# Mutations in a nanobody designed against an Mrr-like N-terminal domain

The target is the restriction system protein Mrr-like N-terminal domain-containing protein from the Patescibacteria group.

Target sequence: MVKRIAGELYQRASINDLILFCLLTKKPSCDFEDLVNECFRNFPKVFCFSKIKKWPDSRKLDRPLRTLRKKKLIKGSPEKGFSLTSTGKQRAEEVVKSFRQEKLKI

Starting nanobody, numbered sequentially like the target: QVQLVESGGGLVQPGGSLRLSCAASRSFRGALIMGWYRQAPGKERESVASHLLYRGTDYADSVKGRFTISRDNAKNTVYLQMNSLKPEDTAVYYCTTFTAPFFILSWGQGTQVTVSS

Modelled complex:
């Protein structure tokens, strides 16, 4: 059975959690452009422009990335790439478990 | 899409042990989580054990200390060792994978475990 993540269910996750999830799938790090692309590919309703919904809106990552770095859930920079810290990995795995549980509901 | 085949279920007395196996038709490389769920009659499916991307394991409180999940990547197989079995462990046990990209959830057909005297 193949199913994309249901938009309704991932709307309960914070934008910070969605970014952590996207970083979990990228190794060993993910530069800013790749991260924007991954976030938009997985969660287009969250990361699209308001008018042109077919296009990613990179501005939606600016404050979340600052917050995630301040909370020490990620490290790095746009130029050198972002990666998860140990704490960030644990949080991202909890998000993955939550999404798996959403897909298991009857 | 990966196909999963469970084996090792059966009838066992309380206090007994079983080892469940889950063979995958292809490599687990895209798996974010490998795991076991169970569903008893009239109950919701519940997570039993999970093997996470960074080699962490997670267990339902009801099975901690009794069940152990492990994986053999060379054989594309996930195991669930179940010790000190109780009647309340009676259920159909399902192997699952949750893979990227596209967040595909795959299930086996399940294997029945019955704990009864």
């Amino acid at each position: 059975m193949v199913k994309r993540i249901a938009g309704e269910l991932y709307q309960r996750a914070s934008i910070n959690d969605l970014i952590l999830f996207c970083l979990l799938t990228k190794k060993p790090s993910c530069d800013f452009e790749d991260l924007v692309n991954e976030c938009f590919r997985n969660f287009p309703k969250v990361f699209c422009f308001s008018k042109i919904k077919k296009w990613p809106d990179s501005r939606k990552l600016d404050r979340p990335l600052r917050t995630l770095r301040k909370k020490k859930l990620i490290k790095g920079s746009p130029e050198k790439g972002f990666s998860l810290t140990s704490t960030g990995k644990q949080r991202a795995e909890e998000v993955v478990k939550s999404f798996r549980q959403e897909k298991l509901k009857i | 899409q990966v196909q999963l085949v469970e084996s090792g279920g059966g009838l066992v007395q309380p206090g007994g042990s079983l080892r469940l196996s889950c063979a995958a038709s292809r490599s687990f490389r895209g798996a974010l989580i490998m795991g076991w769920y169970r569903q008893a009659p009239g109950k919701e499916r519940e997570s039993v054990a999970s093997h996470l991307l960074y080699r962490g394991t997670d267990y339902a409180d009801s099975v901690k200390g009794r069940f152990t999940i492990s994986r053999d990547n060379a054989k594309n197989t996930v195991y669930l060792q179940m010790n000190s079995l109780k009647p309340e462990d009676t259920a159909v046990y399902y192997c699952t994978t949750f893979t990227a990209p596209f967040f595909i959830l795959s299930w086996g057909q399940g294997t029945q475990v019955t704990v009864s005297s």

All structures and changes in binding described here are computational predictions, not experimental observations.

## F98R

In the starting design, which is the current lead, CDR3 residue Phe98 rests against target Val96, Phe99, Arg100 and Lys103. With arginine in its place, the modelled interface deteriorates and the mutant cannot be placed reliably. The mutation probably sacrifices nonpolar contact while bringing a positive charge close to two basic target residues.

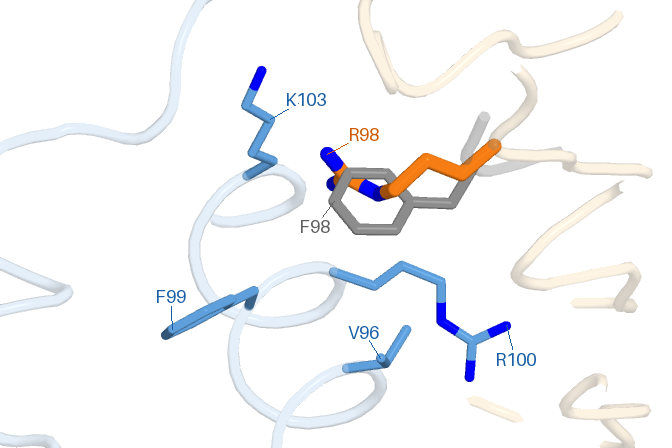
F98R overlaid on the lead's pose near target Val96, Phe99, Arg100 and Lys103, with the old side chain gray, the new one orange and target residues blue. These views use one predicted model apiece and draw its polar contacts as dashes; the text counts only contacts that most of the models share.

## L52R

Leu52 in CDR2 lies against target Glu93 and Lys97. The arginine mutant is inferior by the score, and its binding geometry is uncertain. Arginine could in principle pair with Glu93, but its length and the neighbouring charge of Lys97 may make it a poor substitute for a compact hydrophobic residue.

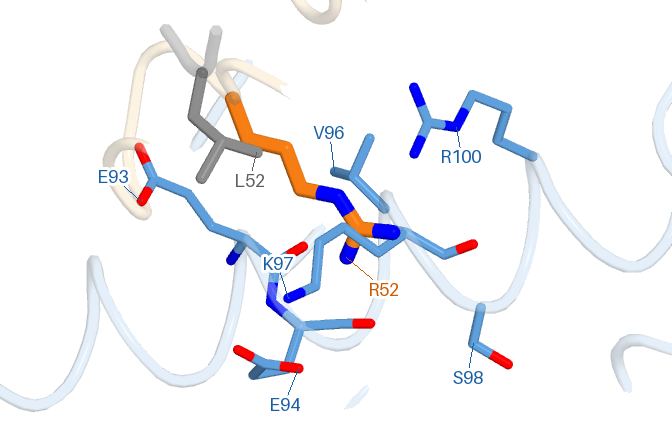
L52R superimposed on the lead's pose beside target Glu93, Val96, Lys97 and Arg100.

## L105P

CDR3 residue Leu105 contacts target Lys103 and Leu104. Proline here is predicted to be damaging and yields no dependable model of the complex. It offers less nonpolar reach than leucine and restricts the backbone, either of which could disturb this end of the loop.

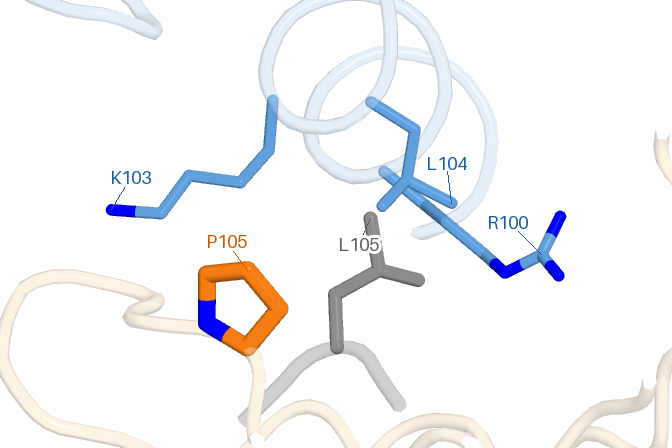
L105P with target Arg100, Lys103 and Leu104.

## G35Y, Y54F and I104Q

Gly35 in CDR1 only grazes target Arg100, and Ile104 in CDR3 makes no persistent contact. Tyr54 in CDR2 touches target Leu24, Lys89 and Glu93 and forms a backbone hydrogen bond to Glu93. The modelled interface deteriorates in the triple mutant, whose placement is unresolved. Tyrosine may crowd the space left by glycine, although the three effects cannot be separated.

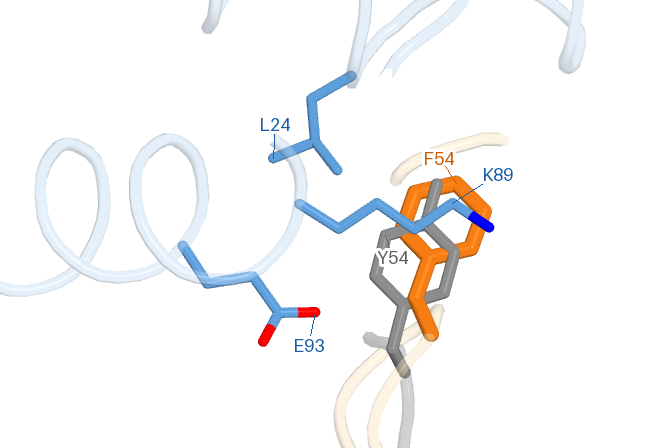
Y54F with target Leu24, Lys89 and Glu93.

## D58V

Asp58 in CDR2 forms a salt bridge with target Lys97. The valine mutant proves inferior by the score and has no well-defined docking position. Valine cannot pair with the lysine, so loss of the salt bridge is the likely cause.

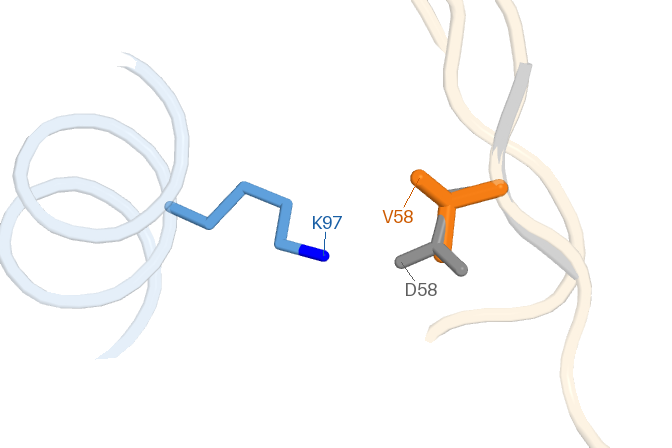
D58V overlaid on the lead's pose next to target Lys97.

## Y54A

This mutation removes the Tyr54 ring, which contacts target Leu24, Lys89 and Glu93. It is predicted to be tolerated, scoring about level with the starting design, which remains the current lead. Ala54 loses Leu24 and Lys89 but retains both the contact and the backbone hydrogen bond with Glu93. The ring thus appears dispensable in this background, perhaps because the main chain supplies the useful interaction.

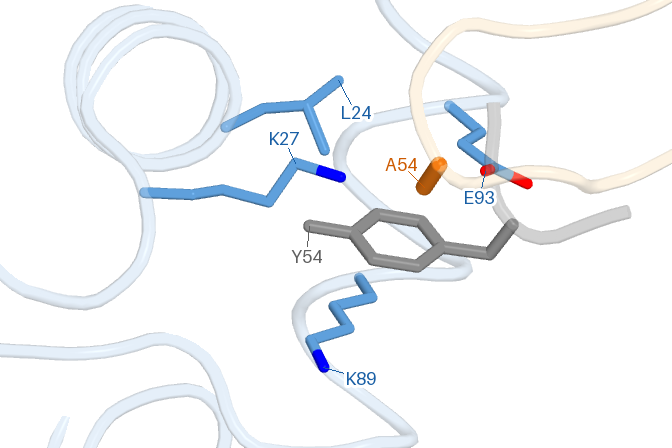
Y54A with target Leu24, Lys27, Lys89 and Glu93.

## I33F, Y54I and F103E

Ile33 in CDR1 sits against target Val96, Lys97 and Arg100, and Tyr54 against target Leu24, Lys89 and Glu93. Phe103 in CDR3 touches target Phe21 and Asn42, with a backbone hydrogen bond to target Lys103. Together the mutations are predicted to be damaging, and no credible binding mode emerges. A carboxylate beside the Phe21 ring is one plausible liability, but the other changes may also contribute.

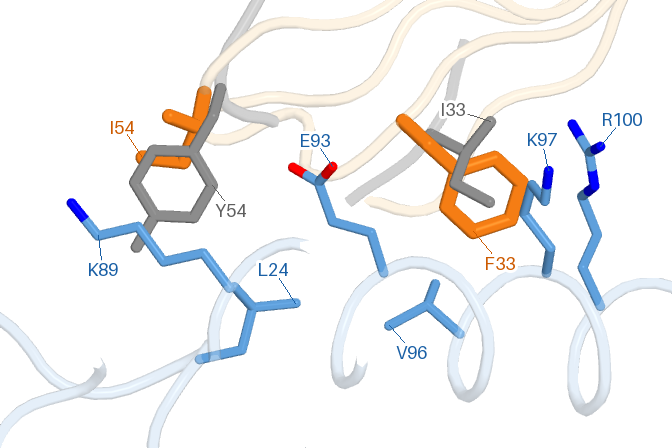
Y54I and I33F superimposed on the lead's pose among target Leu24, Lys89, Glu93, Val96, Lys97 and Arg100.

## I33E

Glutamate replaces Ile33, the hydrophobic neighbour of target Val96, Lys97 and Arg100. The modelled interface improves, and this mutant becomes the current lead. Glu33 gives up Val96 and Lys97 but lies along Arg100 and forms a salt bridge with it. Charge complementarity with this basic helix probably explains the gain.

Neighbouring contacts also change. Binder Tyr54 reaches target Val96 but loses its backbone hydrogen bond to Glu93, while binder Leu32 and Leu53 lose target Val96 and Leu24, respectively. Binder Arg55 comes close to the like charge of target Lys97.

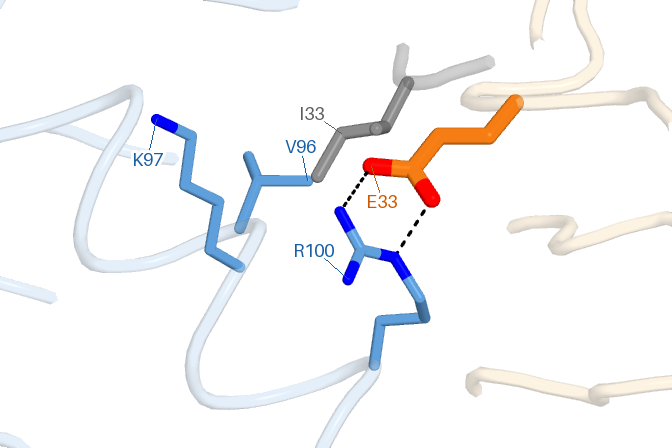
I33E with target Val96, Lys97 and Arg100.

## Y54F, P101R and F103A

In the current lead, Tyr54 contacts target Leu24, Glu93 and Val96. In CDR3, Pro101 meets target Arg41, and Phe103 lies among target Phe21, Phe43 and Phe99. The combination is markedly inferior by the score, leaving the complex poorly defined. Alanine would leave much of the aromatic patch uncovered, and the new arginine could repel Arg41, though neither effect is isolated.

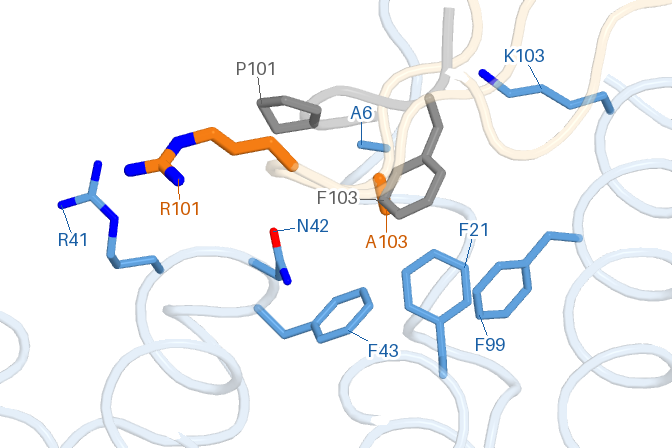
F103A and P101R with target residues including Phe21, Arg41, Phe43 and Phe99.

## A100I

CDR3 residue Ala100 makes only marginal contact with target Phe21, Arg41 and Asn42. Isoleucine is predicted to be advantageous and is carried forward with I33E in the current lead. Ile100 settles against target Phe21 and Thr25, probably covering nonpolar surface that alanine scarcely reaches. Binder Phe103 also regains its backbone hydrogen bond to target Lys103, and binder Arg55 is no longer close to target Lys97.

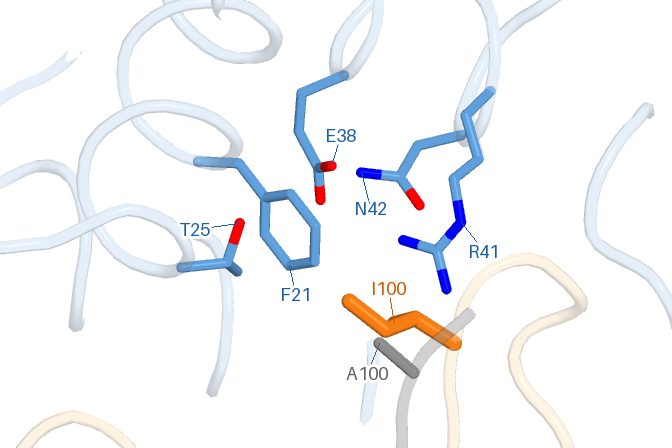
A100I with target Phe21, Thr25, Glu38, Arg41 and Asn42.

## L32P, Y54S and F102G

Leu32 in CDR1 contacts target Phe21, while Phe102 in CDR3 just brushes target Ala6. Tyr54 touches target Leu24, Glu93 and Val96 and now has a backbone hydrogen bond to target Lys27. The modelled interface deteriorates sharply, and the nanobody's position becomes uncertain. All three mutations reduce nonpolar surface, and proline and glycine may also alter loop shape, so no single cause can be assigned.

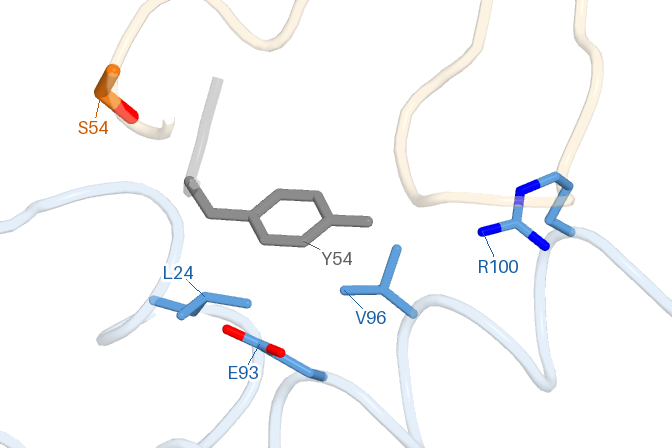
Y54S overlaid on the lead's pose near target Leu24, Glu93, Val96 and Arg100.

## E33P, Y54A and S106N

Glu33 holds the salt bridge to target Arg100, Tyr54 contacts target Leu24, Glu93 and Val96, and CDR3 residue Ser106 lightly touches target Val2. This set is predicted to be severely damaging, with no reliable bound arrangement. Proline removes the charge pair and may distort CDR1. It is a likelier cause than Y54A, which was tolerated alone, albeit in a different background.

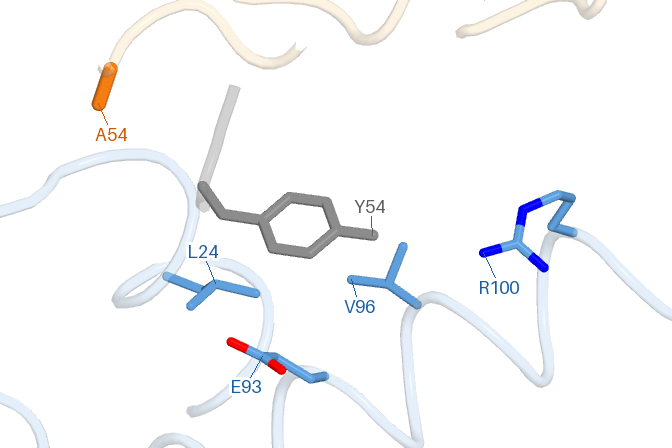
Y54A superimposed on the lead's pose beside target Leu24, Glu93, Val96 and Arg100.

## R55G, F98L and I104T

In the current lead, CDR2 residue Arg55 forms a salt bridge with target Glu93. Phe98 contacts target Phe99, Arg100 and Lys103, and Ile104 touches target Val2. The mutant is inferior by the score and is not retained.

The nanobody shifts on the target. Gly55 hardly reaches Glu93, Leu98 keeps only Arg100, and Thr104 has no lasting contact. Binder Leu52 gains target Glu93 and Val96, and binder Tyr37 exchanges target Leu104 for Ile106. These gains apparently do not offset the combined losses.

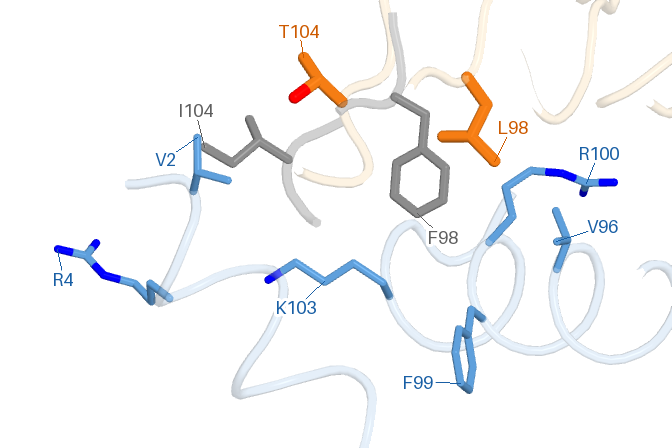
F98L and I104T with target Val2, Arg4, Val96, Phe99, Arg100 and Lys103.

## I100A, F103L and I104T

Ile100 rests on target Phe21 and Thr25, and Ile104 on target Val2. Phe103 contacts target Ala6, Phe21, Asn42, Phe43 and Phe99, with its backbone hydrogen bond to target Lys103. The triple mutant is superior by the score and becomes the current lead, keeping I33E and reversing A100I.

The nanobody again shifts. Leu103 retains Phe21, Phe99 and the hydrogen bond, and newly reaches target Ile5 and Leu9. Ala100 only skims Thr25, and Thr104 makes no stable contact. Binder Leu52 gains target Glu93, Val96 and Lys97, while the salt bridge from binder Arg55 to Glu93 is lost. Leucine may fit the hydrophobic patch better in this orientation, but the improvement belongs to the combination.

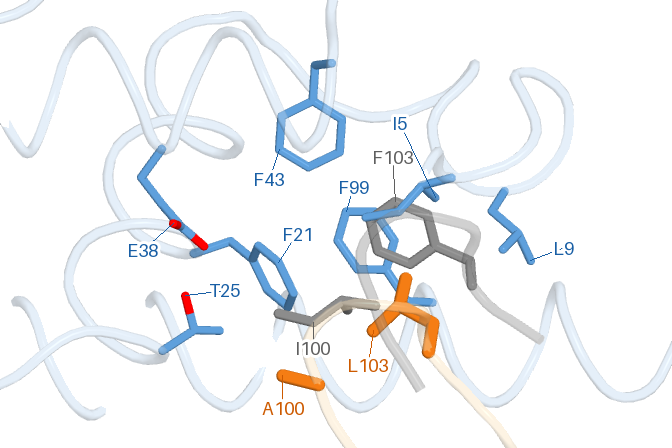
F103L and I100A with target residues including Ile5, Leu9, Phe21, Thr25 and Phe99.

## L52E

Leu52 now spans target Glu93, Val96 and Lys97. With glutamate here, the modelled interface deteriorates greatly and no trustworthy placement is found. Any attraction to Lys97 is probably outweighed by repulsion from Glu93 and loss of hydrophobic contact with Val96. Together with L52R, this suggests that the site suits a nonpolar residue better than either charge.

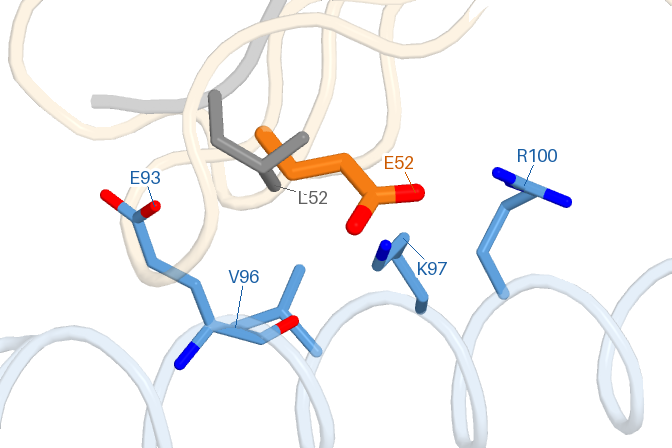
L52E overlaid on the lead's pose near target Glu93, Val96, Lys97 and Arg100.

## F98L

Phe98, which contacts target Val96, Phe99, Arg100 and Lys103, is changed to leucine on its own. The mutation is predicted to be strongly damaging, so the current lead stands. Leu98 touches only Arg100, and the nanobody moves. Binder Leu52 loses target Val96, and a new salt bridge from binder Arg55 to target Glu94 does not compensate. Since both leucine and arginine fare poorly here, the broad aromatic ring seems to matter beyond hydrophobicity alone.

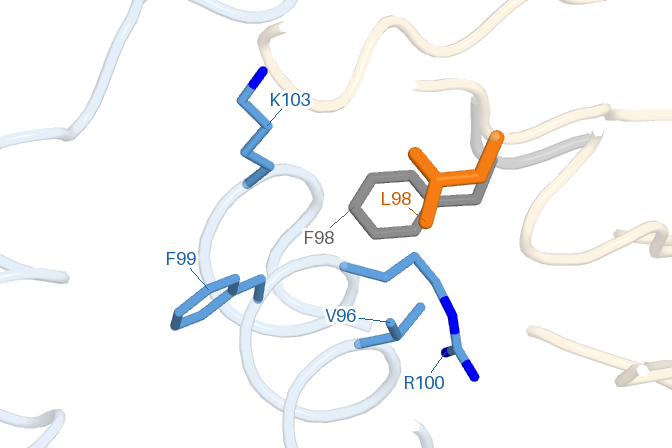
F98L with target Val96, Phe99, Arg100 and Lys103.

## Final design and interface preferences

The best design carries I33E, F103L and I104T. It is far superior to the starting nanobody by the score, although its predicted interface is only moderately confident.

Final sequence: QVQLVESGGGLVQPGGSLRLSCAASRSFRGALEMGWYRQAPGKERESVASHLLYRGTDYADSVKGRFTISRDNAKNTVYLQMNSLKPEDTAVYYCTTFTAPFLTLSWGQGTQVTVSS

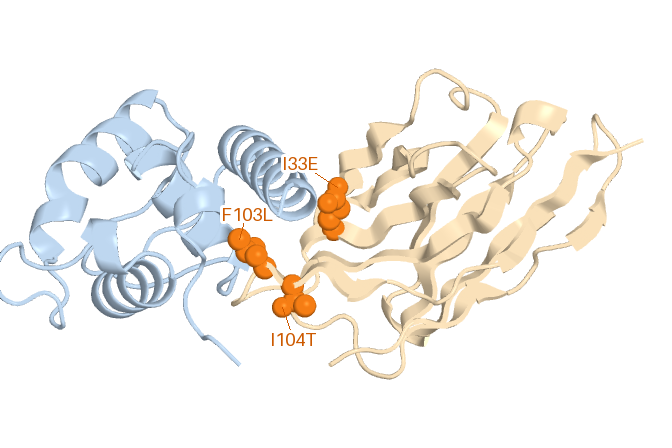
The final complex, with the target pale blue, the nanobody pale orange and side chains that differ from the start as orange spheres.

The predictions favor a binder that combines nonpolar contact with acidic partners along the target helix running from Lys89 to Leu104. They prefer phenylalanine at binder position 98, across target Val96, Phe99, Arg100 and Lys103, and leucine at position 52, over target Glu93, Val96 and Lys97. Binder Glu33 and Asp58 supply the charges that pair with target Arg100 and Lys97, respectively.

At binder position 103, the models favor a sizeable hydrophobic side chain facing target Phe21 and Phe99, with leucine also reaching Ile5 and Leu9. Binder Leu105, Tyr37 and Trp107 cover target Leu104. Position 54 tolerates alanine in the starting design, and the benefit of isoleucine at position 100 is not needed for the best combination.

The predictions argue against either charge at binder position 52, arginine or leucine at 98, removal of the acid at 58, and proline at 105. Proline at 32 or 33 and alanine or glutamate at 103 also warrant caution, although these appear only alongside other mutations.